User: The target is a Crp/Fnr family transcriptional regulator from Actinomycetes.

Target sequence: MSAELRLAIASAPMFDGLDSKHVDFLATQSRAIFLPAGQVLFRKGTPSTGFYMVRDGLVQLSVSNSEGVVKVVEIIRPGGAFGHAVMFVHEPYPVDATALVDAHLVFVPAAAVDRVLDEEPAMARIMLASMARRLQSKIQDIAMLSLQSATQRIVAYILGAVGAGTYSVGGGAGALENDAGPDAPSASIELPALKQVLASRLGMTPETFSRAMRALTDKGLIQADGAVVQIPDVAALDAYAQSVSIL

Starting minibinder: MSEDLRMILFFARVEILVQKYEIADLDLEDAEDPAAQQAIVDALLEEILRAAEENERMLEDIRHPGRRVH

This is the structural model for those sequences.
Amino acid sequence: MSAELRLAIASAPMFDGLDSKHVDFLATQSRAIFLPAGQVLFRKGTPSTGFYMVRDGLVQLSVSNSEGVVKVVEIIRPGGAFGHAVMFVHEPYPVDATALVDAHLVFVPAAAVDRVLDEEPAMARIMLASMARRLQSKIQDIAMLSLQSATQRIVAYILGAVGAGTYSVGGGAGALENDAGPDAPSASIELPALKQVLASRLGMTPETFSRAMRALTDKGLIQADGAVVQIPDVAALDAYAQSVSIL
Amino acid sequence: MSEDLRMILFFARVEILVQKYEIADLDLEDAEDPAAQQAIVDALLEEILRAAEENERMLEDIRHPGRRVH
């Protein structure tokens, strides 16, 4: 039994606290892999039969667009793992994996993981904690991007409604104009119809719409009371929307 | 099936959905299109919500197998 394999498994967060009997079993079932720089470990569509841990080096997860340009999804550093999610649901790898530099990996077979889960159910909680921490951060980052983009579209709609009330009435959201000066006045608008209809028209869910409206309210950029929206400083609202779009 | 294993399958599904939509975002020709990016994120959040609802139903079946009705 390789001492290097045993150490890699014992040190992995998803196996933290696993009984030494099961660490030894996983080590006997696992393989060390040396992957030279630039070499492909697997391609998108390859069946998953286990997962990988990076002991040393860097592994790039990527896809190619229709023009053959490689786009990086993620870079896995030492101590990182990849492929375990598709392993559990029995789906092929959705990305290519390539070594960016010479890499030393450990491959852990799905059958070995399944056996340990059958014999030591407590491992499931350790794995859950590891997966939850990774996903919590990713989901929060994605939700923040949705909120920022949604905020920009909502502000554009509000500013368009202010302009239509000032100069001409088309009744549509497509008449937005961003020429308010630094001394732009306050404004008040009335949102049309159901929030669900407006959210759909702006390309977002009602939940995303509500979160973005709350974020604007919390920043003091709008004050919403039912269907009526007060804008204390139109220029500040416009400047905020432009600063968010730079992200 | 245990509740913990059911939860592992749920988190695995969510991780796969996140990666699928990360790939879809990379496929956009204009990474500065907020409307297209918002649509991708909204679709992801809807899929996660649907997966969570399905997971809750499966957890309930595990917890209360004698109360299940077709």

Every structure and outcome here is predicted, and no affinity is measured.

What does M7R+F11V do to the binder?

Reply: Computed binding goes up sharply, making this design the running best. Both swaps sit in helix 1. R7 keeps methionine's contact with target L128, despite the like charge of target R125 nearby. V11 gives up L128 but still meets target M131, A132 and L135, and binder I8 now reaches M131. The smaller valine may let the helix settle better, but neither swap is tested alone.

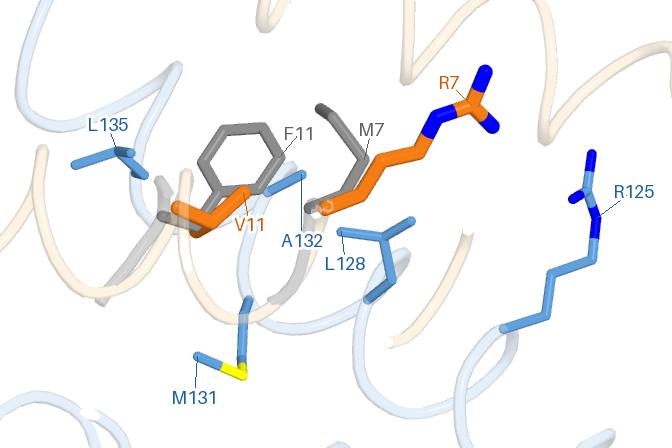
M7R+F11V beside target R125, L128, M131, A132 and L135, with old side chains gray, new ones orange and target residues blue. The close-ups each come from a single predicted structure, whose polar contacts are dashed; the text follows the consensus of the predictions, so the two can differ.

User: What about A52G on top of that?

Reply: Computed binding goes far down, so alanine stays. In helix 2, A52 rests against target I139, and with glycine the binder cannot be placed reliably. Removing the methyl group probably costs both that contact and some helix stability.

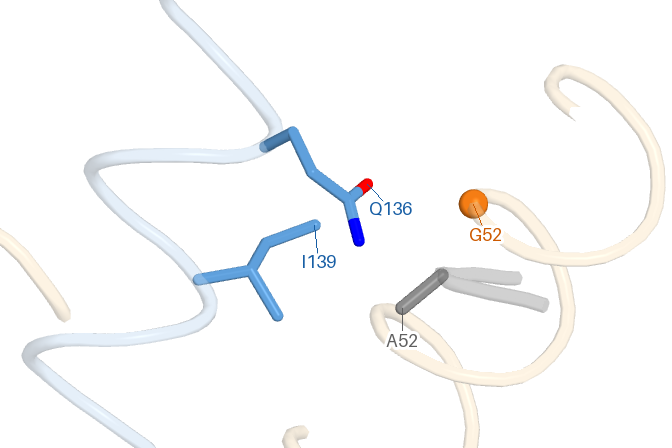
A52G laid onto the earlier pose, near target Q136 and I139.

User: And D61W?

Reply: Computed binding goes up, and the swap joins the running best. D61, in helix 2, only grazes target R125, whereas tryptophan lies against it. A broad aromatic ring suits arginine's flat charged group and long stem, which may explain the gain.

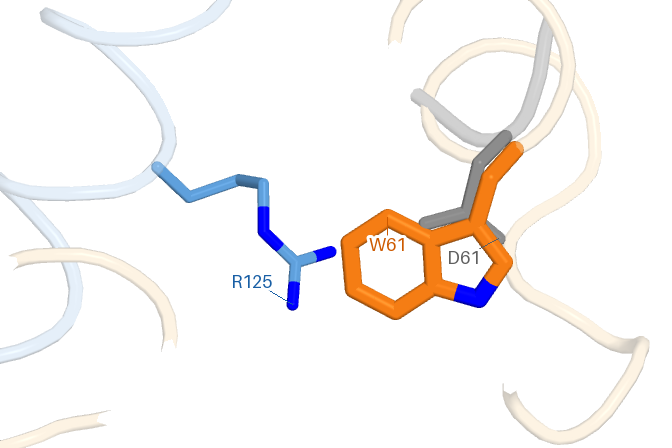
D61W beside target R125.

User: How does I48E fare?

Reply: It sends computed binding steeply down and is dropped. I48, in helix 2, contacts target I139, and the glutamate design has no dependable binding position. A charge is probably too costly to bury against this hydrophobic patch.

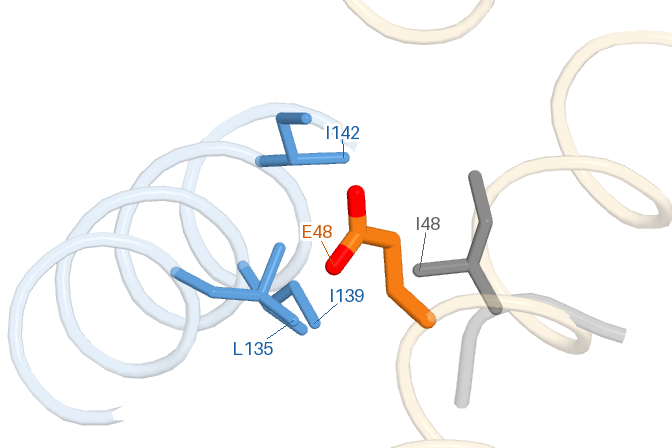
I48E laid onto the earlier pose, near target L135, I139 and I142.

User: What happens with R7I?

Reply: Computed binding goes down a long way, so R7 remains. Isoleucine still touches target L128, but binder I8, N55 and M58 lose target M131, A132 and L128, respectively. The branched side chain may shift how both helices sit, outweighing any relief from removing a positive charge near target R125.

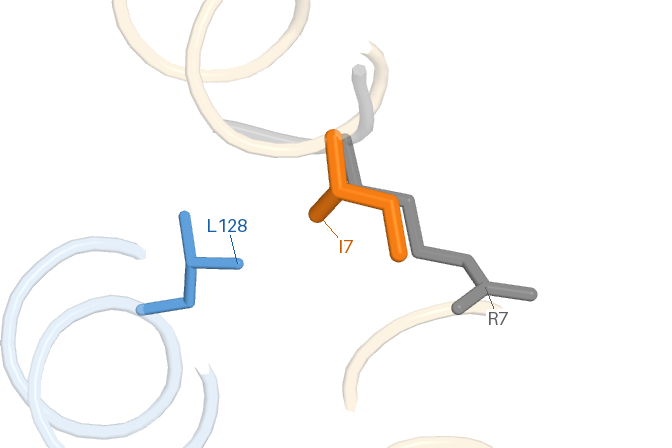
R7I beside target L128.

User: What does N55L do?

Reply: Computed binding holds about level, and the running best keeps N55. This helix 2 asparagine hydrogen-bonds to target Q136 and the backbone of target A132. Leucine instead nestles against both, plus target L135, so the added packing may offset the lost bonds.

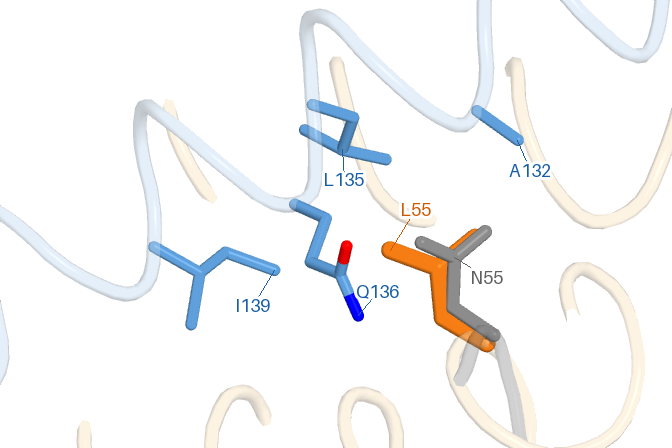
N55L among target A132, L135, Q136 and I139.

User: And L26Q+D27N?

Reply: There is little change in computed binding, and neither swap is kept. In helix 1, L26 leans on target K71 and V73, its backbone hydrogen-bonding to K71. Q26 still meets K71 and bonds to the backbone of target V72 instead, plausibly an even trade. D27 only brushes K71, and N27 has no lasting contact.

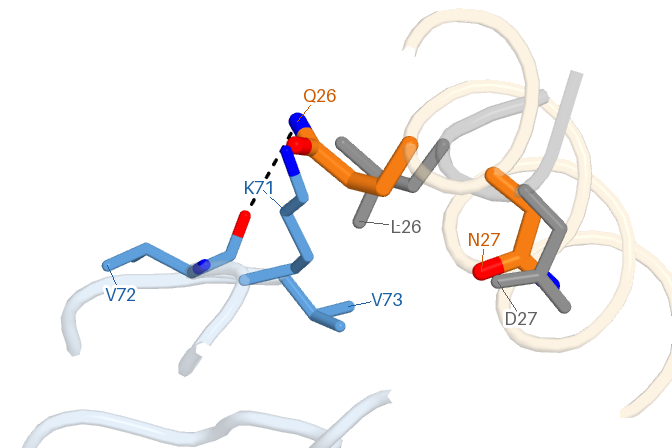
L26Q+D27N beside target K71, V72 and V73.

User: How about Q19K+E46R?

Reply: Computed binding goes down heavily, and both swaps are discarded. Binder Q19 touches target P94, while binder E46 skims target T205 and E207. The new design gives no trustworthy pose, so the contacts cannot show which swap is responsible.

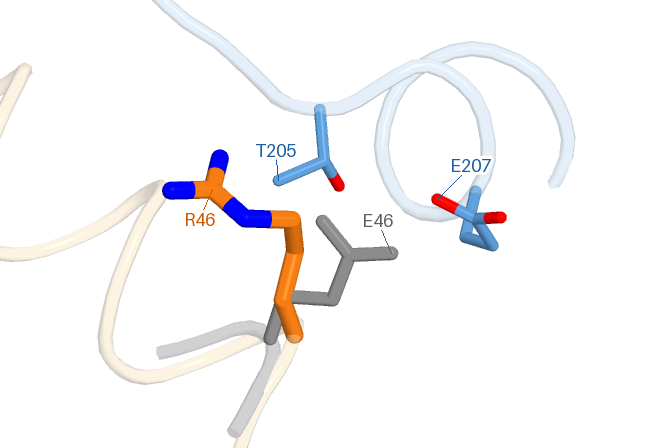
E46R laid onto the earlier pose, near target T205 and E207.

User: What comes of A12G?

Reply: Computed binding stays about the same, and A12 is retained. This helix 1 alanine sits against target A85, while glycine only faintly contacts target A85, V89 and M131. This methyl group seems more dispensable than that of binder A52.

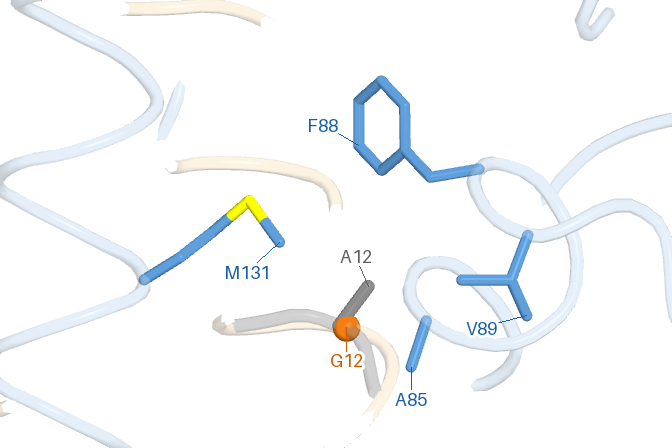
A12G near target A85, F88, V89 and M131.

User: And E22F?

Reply: It leaves computed binding essentially unchanged and is not carried forward. E22, in helix 1, touches target V73 and forms a salt bridge with target K138, but lies near the target's negative E74. Phenylalanine keeps V73 and adds target I142. More packing and less repulsion may balance the lost bridge.

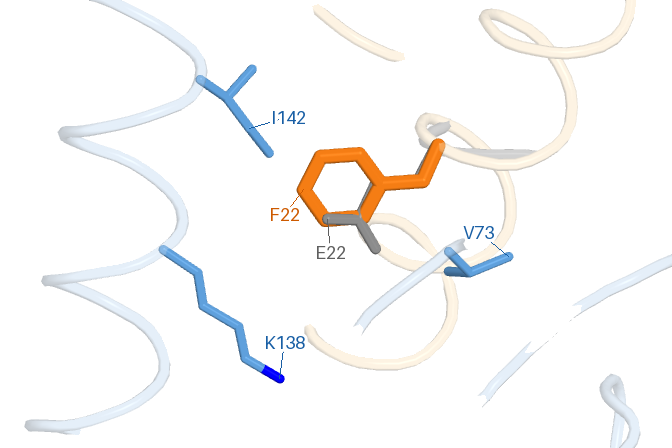
E22F beside target V73, K138 and I142.

User: What does D4E+E46R give?

Reply: Computed binding goes down, so the running best stands. D4, early in helix 1, contacts target A124 and forms a salt bridge with target R125. E4 keeps only A124, and R46 finds no steady partner. The lost R125 contact is a plausible cause, though the swaps' effects are not separated.

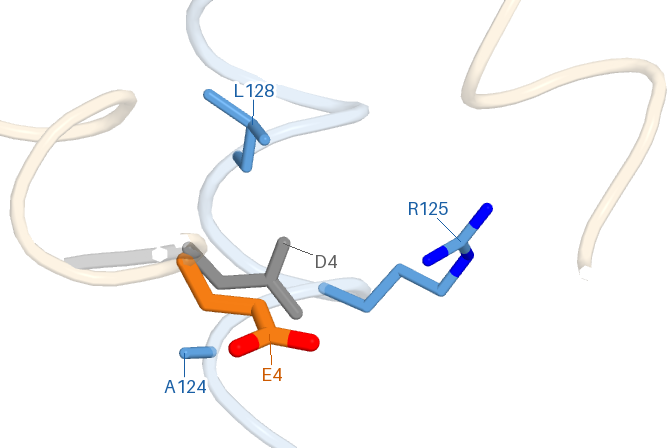
D4E near target A124, R125 and L128.

User: How does I8F+A12W do?

Reply: Computed binding goes down sharply, and the pair is set aside. I8, in helix 1, fits among target F88, A124, L128 and M131. F8 exchanges the latter two for target M127, while W12 spreads from target A85 onto H84, F88 and M131. Binder D4, L9 and V11 each lose contact with a partner, suggesting that the combined bulk displaces the helix.

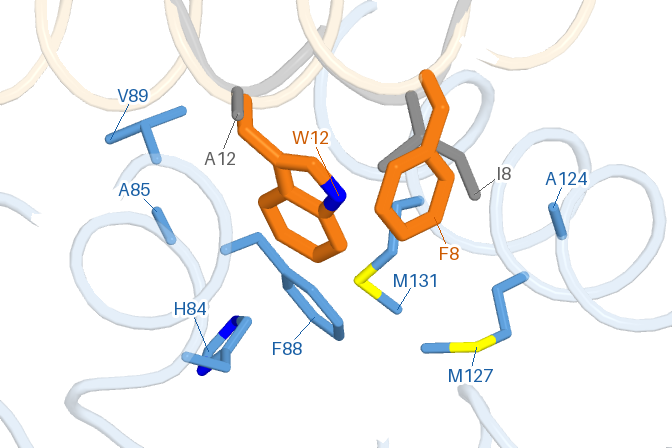
I8F+A12W among target H84, A85, F88, V89, A124, M127 and M131.

User: What about V18E+N55M?

Reply: This takes computed binding far down, and neither swap stays. Binder V18 rests on target K138, and binder N55 bonds to target A132 and Q136, but the new design has no convincing placement. Since leucine is tolerated at 55, the charge at 18 is suspect, although methionine may behave differently.

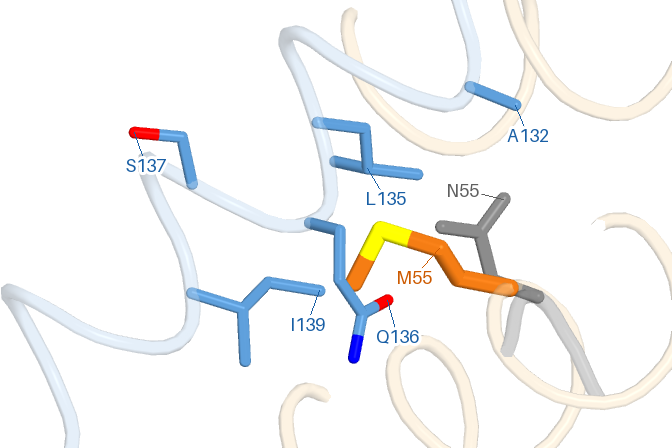
N55M laid onto the earlier pose, near target A132, L135, Q136, S137 and I139.

User: And I8W+V14Y?

Reply: Computed binding goes down by a wide margin, leaving the running best unchanged. W8 keeps isoleucine's partners and adds target M127, and Y14 meets target L135 as valine does. However, binder D4 loses target A124 and R125, and binder L9 loses target F88. The large rings may pry the start of helix 1 away.

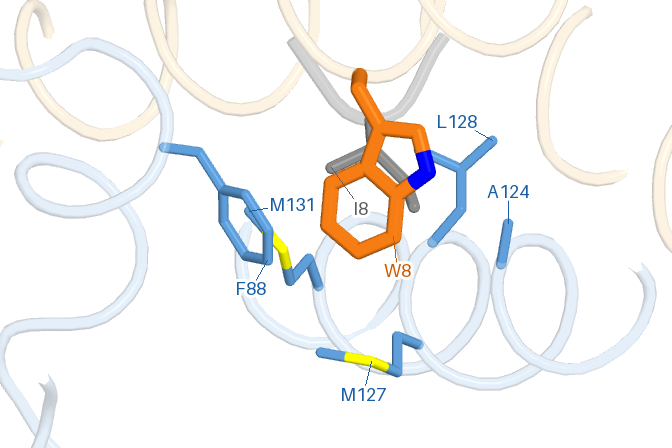
I8W among target F88, A124, M127, L128 and M131.

User: What happens with E22I+M58I?

Reply: Computed binding goes up, and this becomes the running best. I22 keeps target V73, and I58, in helix 2, keeps target L128. The negative charge near target E74 is gone, while binder E15 takes over the salt bridge to target K138, and binder N55 gains target L135. That rearrangement may explain the gain, but neither swap can be credited alone.

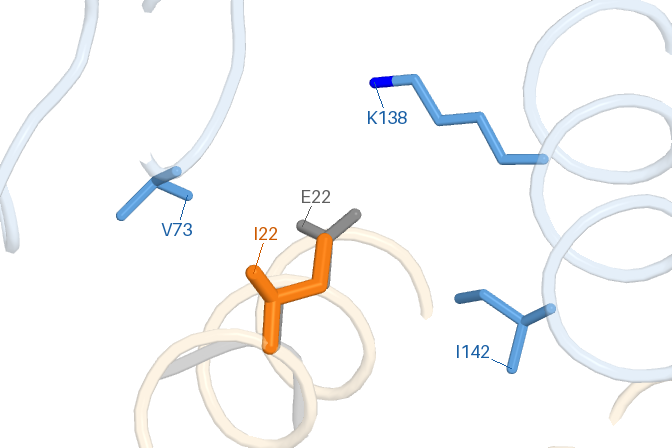
E22I beside target V73, K138 and I142.

User: Which design is best overall?

Reply: The one carrying M7R+F11V+E22I+M58I+D61W. Its computed binding is far above the start's, and its interface is confidently predicted.

Final sequence: MSEDLRRILFVARVEILVQKYIIADLDLEDAEDPAAQQAIVDALLEEILRAAEENERILEWIRHPGRRVH

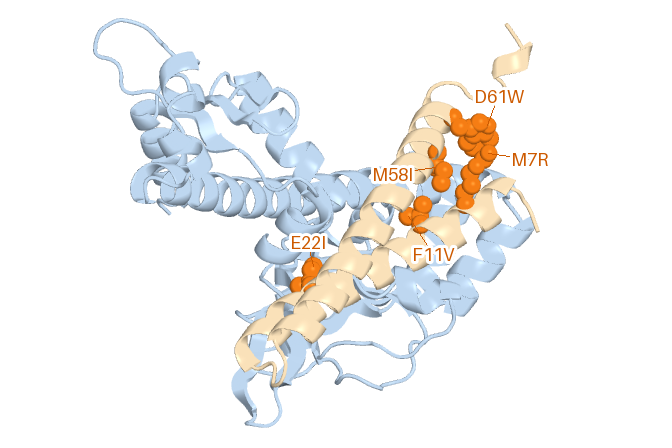
The whole final complex, with the target pale blue, the binder pale orange and side chains that differ from the start as orange spheres.

User: What does this target want from a binder?

Reply: The predictions favor modestly sized hydrophobic side chains along the target helix running through A124 to I142 and the patch around target A85 and F88. Binder I8, V11, V14 and I16 supply these from helix 1. From helix 2, I48 and A52 cover target I139, and I58 meets target L128.

Around that core, they favor binder W61 against target R125, and arginine over isoleucine at 7. Aspartate at 4 and isoleucine at 22 also appear suitable, though that evidence comes from paired swaps. Binder positions 12, 26, 27 and 55 tolerate some change.

They disfavor glutamate at 48, glycine at 52, and large aromatics at 8 together with 12 or 14. The pairs Q19K+E46R, V18E+N55M and D4E+E46R also lower computed binding.